# Editing a nanobody against a cyanobacterial KaiB domain

The target, a KaiB domain-containing protein from Cyanobacteriota (possibly one domain of it): MGKDWQFEVYFLPDSRYGGRGMLQELRKLLQQRLGENYELMEIDVGAAPEQAEANRVVAIPTLIRRRPLPECRYLGAIDAAKLDCLLELPTQELQ

The starting binder, a nanobody: QVQLVESGGGLVQPGGSLRLSCAASGFTFPIDYMAWFRQAPGKEREGVSWLNSDGSSTTYVDSVKDRFTISRHNANNTVYLQMNMLKPEDTAIYYCAALVLVPLGDPFLLFIYWGQGTQVTVSS

Co-folded model of the target and the binder:
């Protein structure tokens, strides 16, 4: 809503696989790259399993870029390099 | 082979109590989350309560807070929902769900399993 970048992240908090730590890192990476020009919807699959099914989420974590189009997604732990791929890295953006 | 079996549903008067059980069997991987959902006639299925594997994180939908209590007994791989002060609005089929993460290197495959449901009817 007024932000150019819109993401959804599907995760399981307090899992033995460290879901909250991944979210903290993701928020940091997004802020560093996009400042305030993004929205991140954090979807706890424990609370909303049917939403995960409806969006065909078959792996945790899953990060979906809803905007800008086209939609795309990454499966697995998110680091700086992987997020930069989702942001359409500079080889195309340098024009 | 994987099975979730709900029990404990029934007909109860307003203000009454029921205890639902969900027994999990046949799982090869630990269950990361167990949850209760319900579906009233003509409505979408909604979350009621859920908890993680060691019980350190529990959540309730606002409409059942202070009336419902979720618990998990690891020795028998069973989750319970104690429902007190039941209201006609709690009438629904109650479903147990189990969420399992299977490691495949970096991503963890997510499997969501549902039970067949148990009917809870609250009426005079």
């Amino acid at each position: 809503m007024g932000k150019d970048w819109q993401f959804e992240v599907y995760f399981l908090p307090d899992s033995r696989y460290g879901g909250r730590g991944m979210l903290q890192e993701l928020r940091k990476l997004l802020q560093q790259r996009l400042g305030e020009n993004y929205e991140l919807m954090e979807i706890d699959v424990g609370a909303a399993p049917e939403q995960a099914e409806a969006n065909r989420v078959v792996a945790i974590p899953t990060l979906i870029r809803r905007r800008p189009l086209p939609e795309c997604r990454y499966l697995g732990a998110i680091d700086a390099a992987k997020l930069d791929c989702l942001l359409e890295l500079p080889t195309q953006e340098l024009q | 082979q994987v099975q979730l079996v709900e029990s404990g549903g029934g007909l109860v008067q307003p203000g009454g109590s029921l205890r639902l059980s969900c027994a999990a069997s046949g799982f090869t991987f630990p269950i990361d989350y167990m949850a209760w959902f319900r579906q009233a006639p003509g409505k979408e299925r909604e979350g009621v309560s859920w908890l993680n594997s060691d019980g350190s994180s529990t959540t309730y939908v606002d409409s059942v807070k202070d009336r419902f209590t979720i618990s998990r007994h690891n020795a028998n791989n069973t989750v319970y929902l104690q429902m007190n002060m039941l209201k006609p609005e709690d009438t629904a089929i109650y479903y147990c769900a189990a969420l399992v993460l299977v490691p495949l290197g970096d991503p963890f495959l997510l499997f969501i399993y549902w039970g067949q449901g148990t009917q809870v009817t609250v009426s005079s």

Residues are numbered sequentially along each chain, without an antibody numbering scheme. The site on the target included loop residues Leu12 to Tyr17, Val45 to Ala47 and Val58 to Ile60, a helix bearing Pro49, Glu50 and Glu53, and a flank formed by Leu75, Gly76 and Lys82. The binder met it with all three complementarity-determining regions (CDRs) and part of its framework.

All structures and effects described here were computed, and none was measured. Each mutant carried one edit to the template, the best design so far, and replaced it only if predicted to bind better.

## 1. Isoleucine 112 to leucine

The binder's Ile112, in CDR3, lay against Pro49 and Glu53 of the target helix. Judged against the template, the leucine mutant's predicted hold was looser. No reliable pose emerged. Leucine has the same volume but branches farther from the backbone, so shape may matter here as well as hydrophobicity.

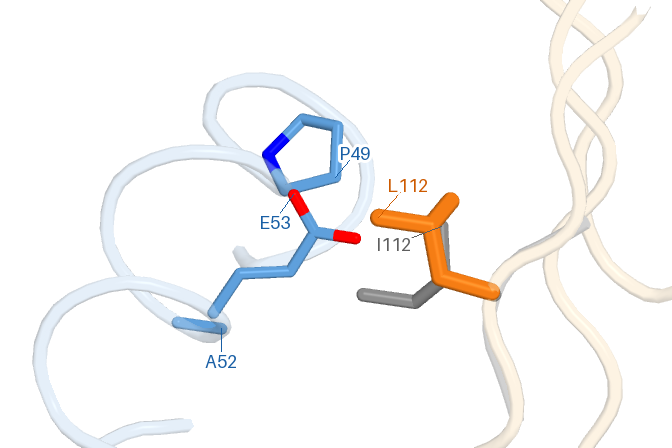
Isoleucine 112 to leucine near Pro49, Ala52 and Glu53, with the old side chain gray, the new one orange and target residues blue. The close-ups each come from a single predicted structure, whose polar contacts are dashed; only those that persist from model to model count as bonds in the text.

## 2. Leucine 110 to proline

Leu110 of CDR3 touched the target's Val45, Ala59 and Ile60, and its backbone hydrogen-bonded to that of Val58. With proline, the binder was predicted to rank far below the template. Its placement became uncertain. Proline lacks an amide hydrogen and restricts the backbone, so it may have disturbed that pairing while giving up leucine's nonpolar reach.

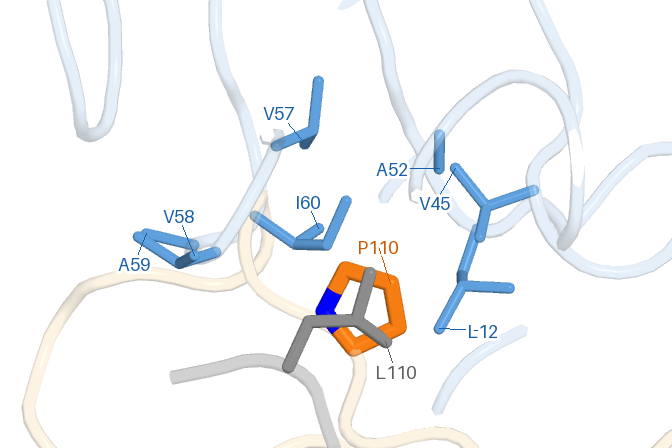
Leucine 110 to proline, laid onto the template's pose, near target Val45, Val58, Ala59 and Ile60.

## 3. Isoleucine 112 to alanine

This edit shortened the binder side chain that rested on the target's Pro49 and Glu53. When it was modeled, the complex was destabilized. No dependable contacts could be assigned. A methyl group probably covered too little of the helix, and together with the leucine result this suggested a need for both isoleucine's bulk and its shape.

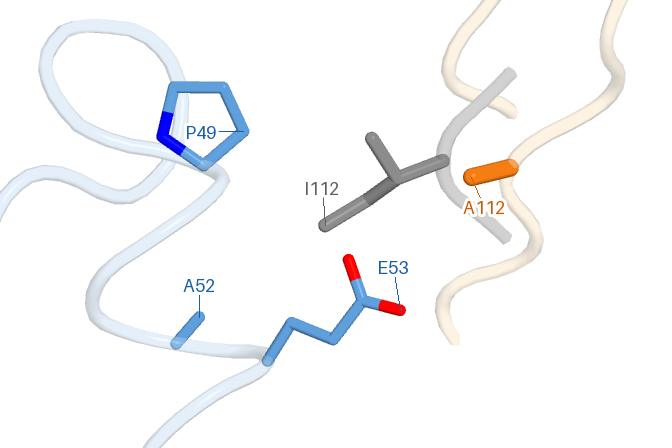
Isoleucine 112 to alanine beside target Pro49, Ala52 and Glu53.

## 4. Aspartate 32 to isoleucine

Asp32 of CDR1 formed a salt bridge with the target's Arg16. Following the edit, the target was expected to be bound less well than by the template. The mutant found no convincing pose, perhaps because a hydrocarbon side chain could not replace the carboxylate's polar interaction.

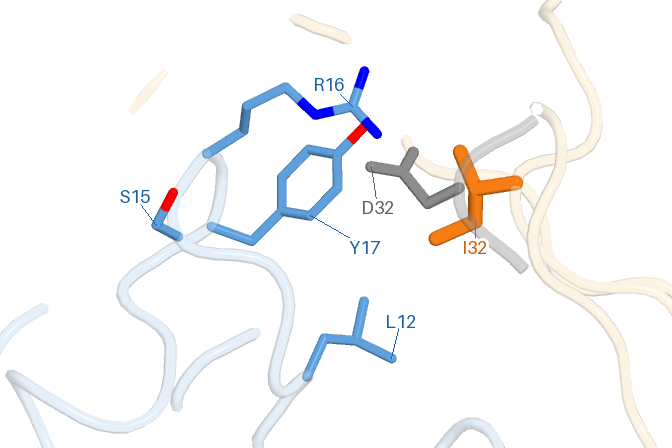
Aspartate 32 to isoleucine near target Leu12, Ser15, Arg16 and Tyr17.

## 5. Leucine 99 to serine

Leu99 of CDR3 made a hydrophobic contact with the target's Val45. The serine mutant's computed grip was looser than the template's. Its position on the target was unresolved. Small and polar, serine presumably left the valine poorly covered.

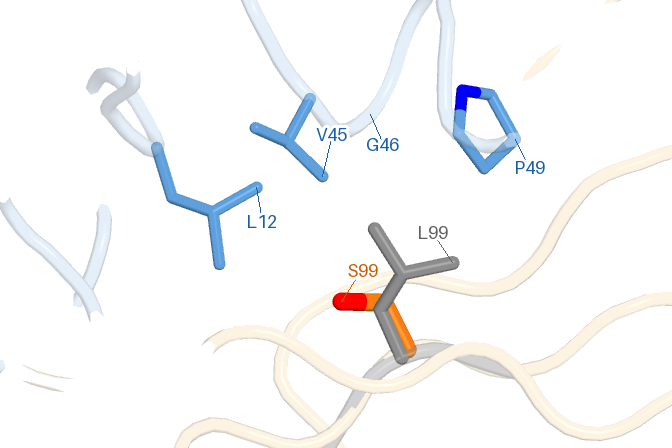
Leucine 99 to serine, laid onto the template's pose, near target Leu12, Val45, Gly46 and Pro49.

## 6. Leucine 99 to lysine

Here the binder's leucine facing target Val45 gave way to a longer, charged residue. With lysine, the design fell far below the template as a predicted binder. Again no pose could be trusted. Both replacements pointed to a nonpolar requirement, and the cost of burying a charge may explain the larger loss with lysine.

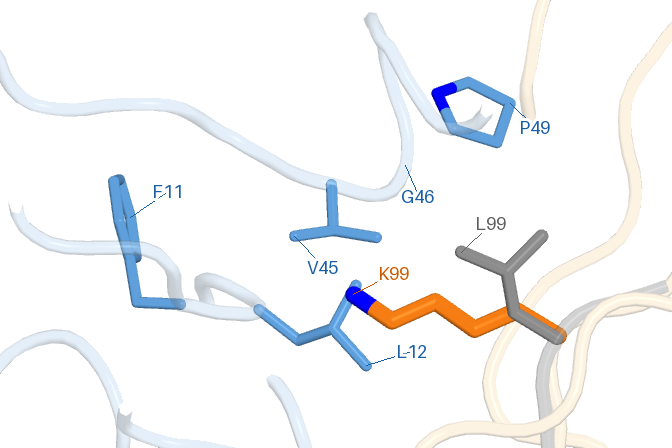
Leucine 99 to lysine, laid onto the template's pose, near target Phe11, Leu12, Val45 and Pro49.

## 7. Phenylalanine 108 to methionine

Phe108 of CDR3 leaned on the target's Tyr17 and shared a backbone hydrogen bond with Ile60. Modeling methionine there destabilized the complex. The binding geometry was left in doubt. Methionine can make the same backbone bond, so the likelier cause was the loss of a flat, rigid ring against the tyrosine.

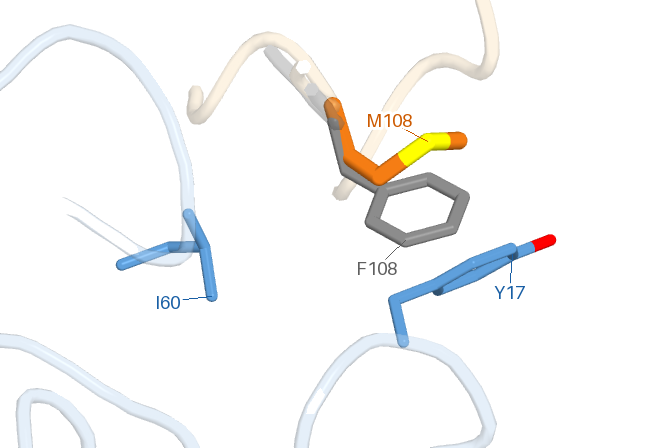
Phenylalanine 108 to methionine beside target Tyr17 and Ile60.

## 8. Asparagine 52 to lysine

Asn52 of CDR2 hydrogen-bonded to the backbone of the target's Asp14. After the edit, the target was predicted to be bound about as well as before, and the template stayed.

Lys52 touched Asp14 and formed a salt bridge with it, but also approached the like-charged Arg16. The binder's Phe108 gained contact with Arg16, while its Ser57 lost Asp14 and its Tyr33 lost a hydrogen bond to the backbone of Pro13. Gains and losses apparently canceled.

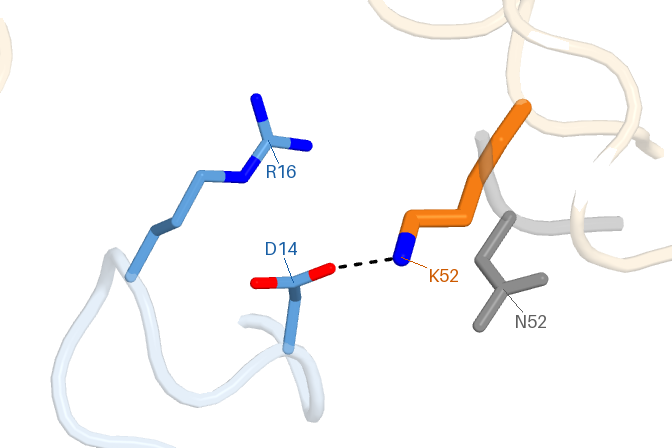
Asparagine 52 to lysine near target Asp14 and Arg16.

## 9. Serine 57 to proline

Ser57 of CDR2 touched the target's Asp14 and hydrogen-bonded to it. Judged against the template, the proline mutant's predicted hold was far firmer, and it became the new template.

Pro57 had no persistent contact with the target. The binder's Asp32 gained a hydrogen bond to Tyr17, but Tyr33 and Asn52 lost theirs to the target backbone, and Leu110 lost touch with Ala59. These contacts did not explain so large a gain. Proline may have stiffened CDR2 in a favorable shape.

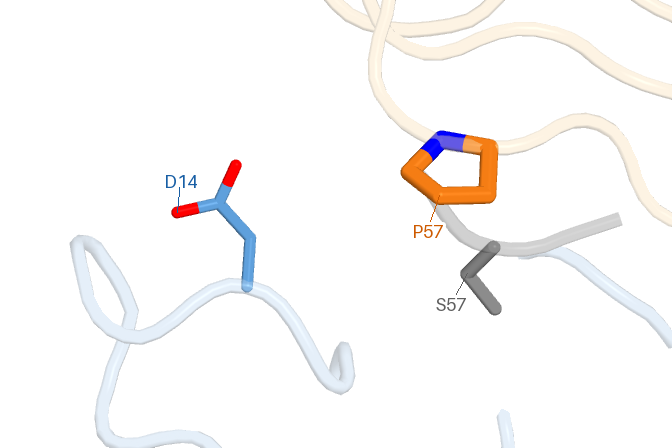
Serine 57 to proline near target Asp14.

## 10. Asparagine 52 to arginine

In the new template, the binder's Asn52 no longer had a lasting partner on the target. With arginine, the design was predicted to rank below the template. Arg52 nevertheless reached the target's Asp14 and formed a salt bridge. As with lysine, that pairing brought no net benefit, possibly because it barely repaid the cost of dehydrating two charges and ordering a long side chain.

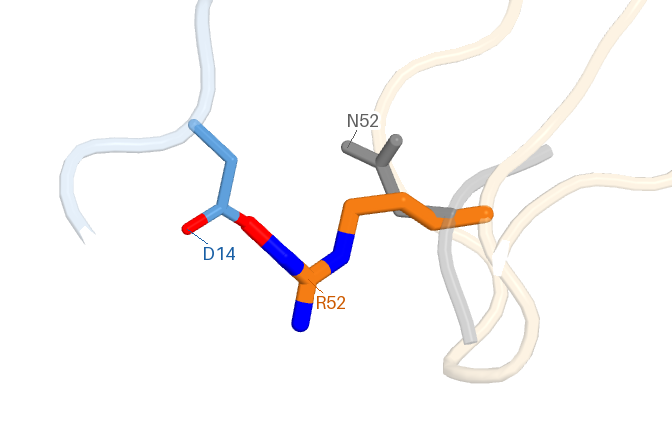
Asparagine 52 to arginine beside target Asp14.

## 11. Leucine 110 to tyrosine

The binder's Leu110 still touched the target's Val45 and Ile60 and paired its backbone with Val58. When tyrosine was modeled, the complex was greatly destabilized. No credible arrangement was found. The ring was probably too bulky, which, alongside the proline result, suggested a close fit for leucine.

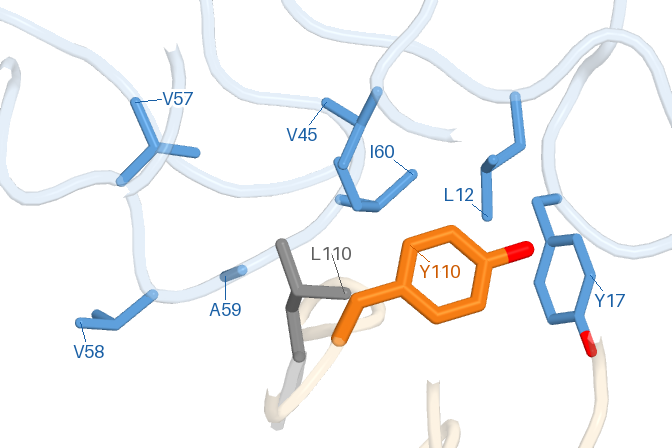
Leucine 110 to tyrosine, laid onto the template's pose, near target Val45, Val58, Ala59 and Ile60.

## 12. Proline 107 to isoleucine

Pro107 of CDR3 sat against the target's Gly76 in this template. Following the edit, the target was expected to be bound better, and the isoleucine was carried forward.

Ile107 contacted the target's Ala59 and Leu75. The larger hydrophobic side chain probably covered this patch more fully, outweighing the contacts lost between binder Asp106 and target Gly76 and between binder Leu110 and target Ile60.

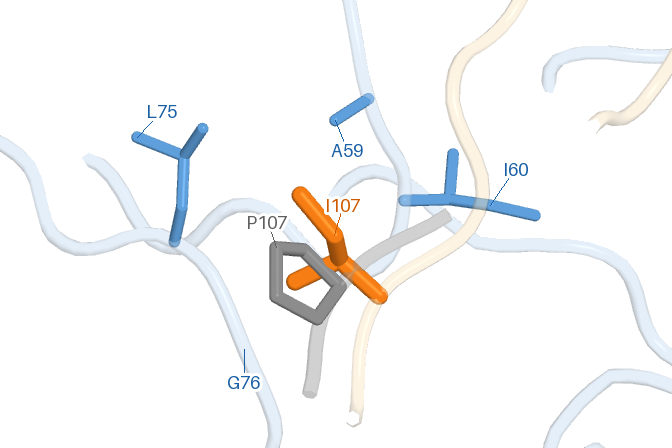
Proline 107 to isoleucine among target Ala59, Ile60, Leu75 and Gly76.

## 13. Leucine 101 to tyrosine

Leu101 of CDR3 nestled among the target's Leu12, Tyr17 and Ile60. The tyrosine mutant's modeled hold was far looser than the template's. It could not be placed with confidence. A space bordered by three sizable side chains probably had little room for a ring and its hydroxyl.

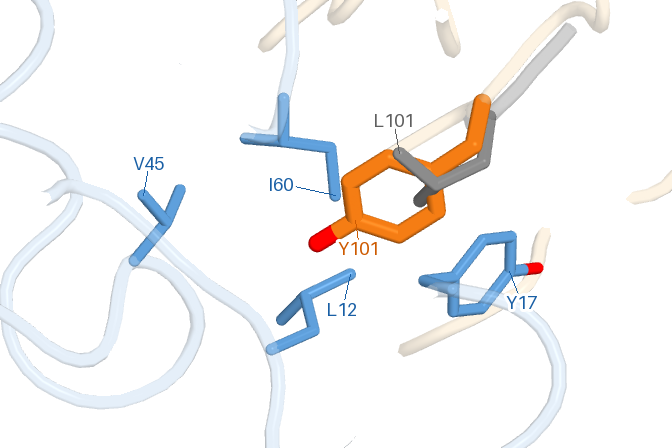
Leucine 101 to tyrosine among target Leu12, Tyr17, Val45 and Ile60.

## 14. Tyrosine 33 to arginine

Tyr33 of CDR1 retained only its contact with the target's Leu12. With arginine, the binder was predicted to rank above the template, and so replaced it.

Arg33 lay against the target's Gly46 instead. Attraction to nearby acidic residues such as Asp44 might have helped, but no salt bridge appeared, and the contacts alone left the gain unexplained.

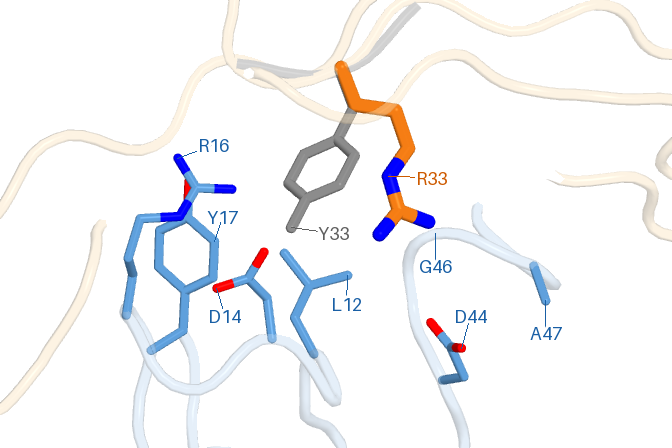
Tyrosine 33 to arginine near target Leu12, Asp14, Asp44 and Gly46.

## 15. Aspartate 32 to alanine

The binder's Asp32 now hydrogen-bonded to the target's Tyr17. When alanine was modeled, the complex was destabilized.

Ala32 still touched Tyr17 but could not keep the bond. The binder's Asp54 also came near the like-charged target Asp14, while Ile107 gained contact with Gly76. As with isoleucine, the loss of a polar partner for this target loop was a plausible cause.

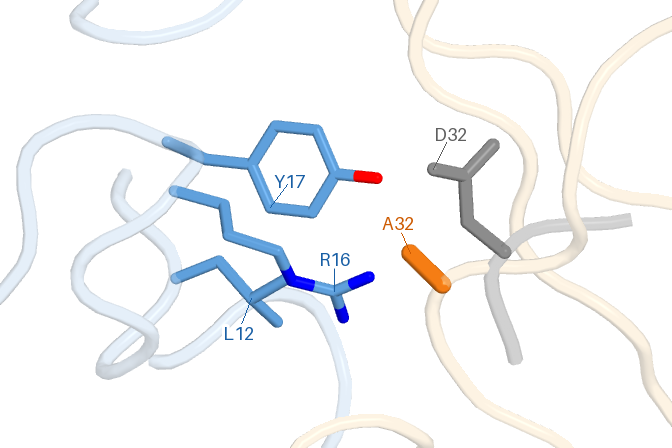
Aspartate 32 to alanine near target Leu12, Arg16 and Tyr17.

## 16. Leucine 101 to arginine

This edit replaced the binder's leucine among target Leu12, Tyr17 and Ile60 with a charged residue. Afterward, the target was predicted to be bound far less well than by the template. The pose was again unreliable. Like tyrosine, arginine was probably too large and too polar for this hydrophobic cluster.

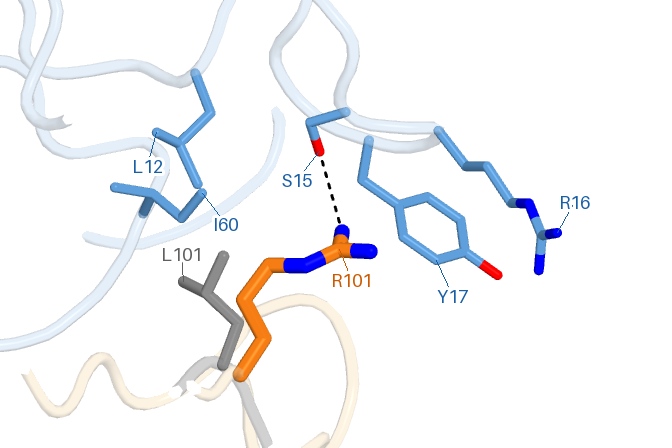
Leucine 101 to arginine near target Leu12, Arg16, Tyr17 and Ile60.

## The resulting design

The best design was mutant 14: QVQLVESGGGLVQPGGSLRLSCAASGFTFPIDRMAWFRQAPGKEREGVSWLNSDGSPTTYVDSVKDRFTISRHNANNTVYLQMNMLKPEDTAIYYCAALVLVPLGDIFLLFIYWGQGTQVTVSS

It combined serine 57 to proline, proline 107 to isoleucine and tyrosine 33 to arginine. It was predicted to bind far better than the starting nanobody, with a confidently modeled interface.

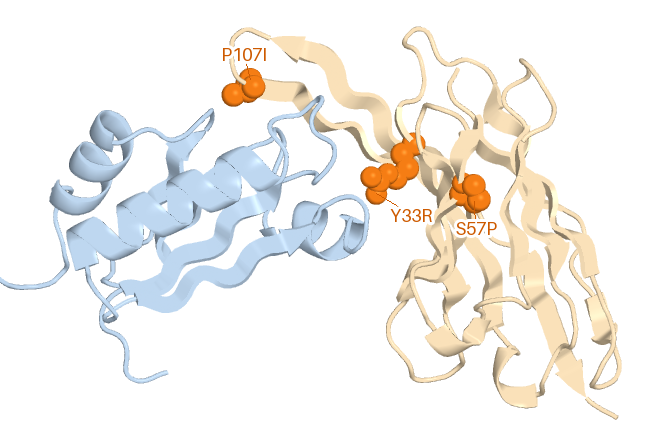
The final complex, with the target pale blue, the binder pale orange and the side chains that differ from the start as orange spheres.

## What this target wants from a binder

The predictions favored a closely fitted, hydrophobic CDR3. Leu99 and Leu110 covered the target's Val45, Leu101 sat among Leu12, Tyr17 and Ile60, and the ring of Phe108 met Tyr17. Branched side chains suited both flanks, with Ile107 on Ala59 and Leu75, and Ile112 on Pro49 and Glu53. Backbone hydrogen bonds tied binder positions 108 and 110 to target Ile60 and Val58.

Around this core, the models preferred aspartate at binder position 32, arginine at 33 and proline at 57. The binder's Asp106 and Arg45 formed salt bridges with target Lys82 and Glu50, and its framework residues Phe37, Tyr60 and Trp114 added contacts from Gly46 to Glu53, though none of these was tested by an edit.

The predictions argued against polar or charged residues at binder positions 99 and 101, tyrosine at 101 or 110, proline at 110 and nonpolar residues at 32. Even conservative swaps at 108 and 112 were disfavored, and adding a salt bridge from position 52 to the target's Asp14 brought no predicted gain.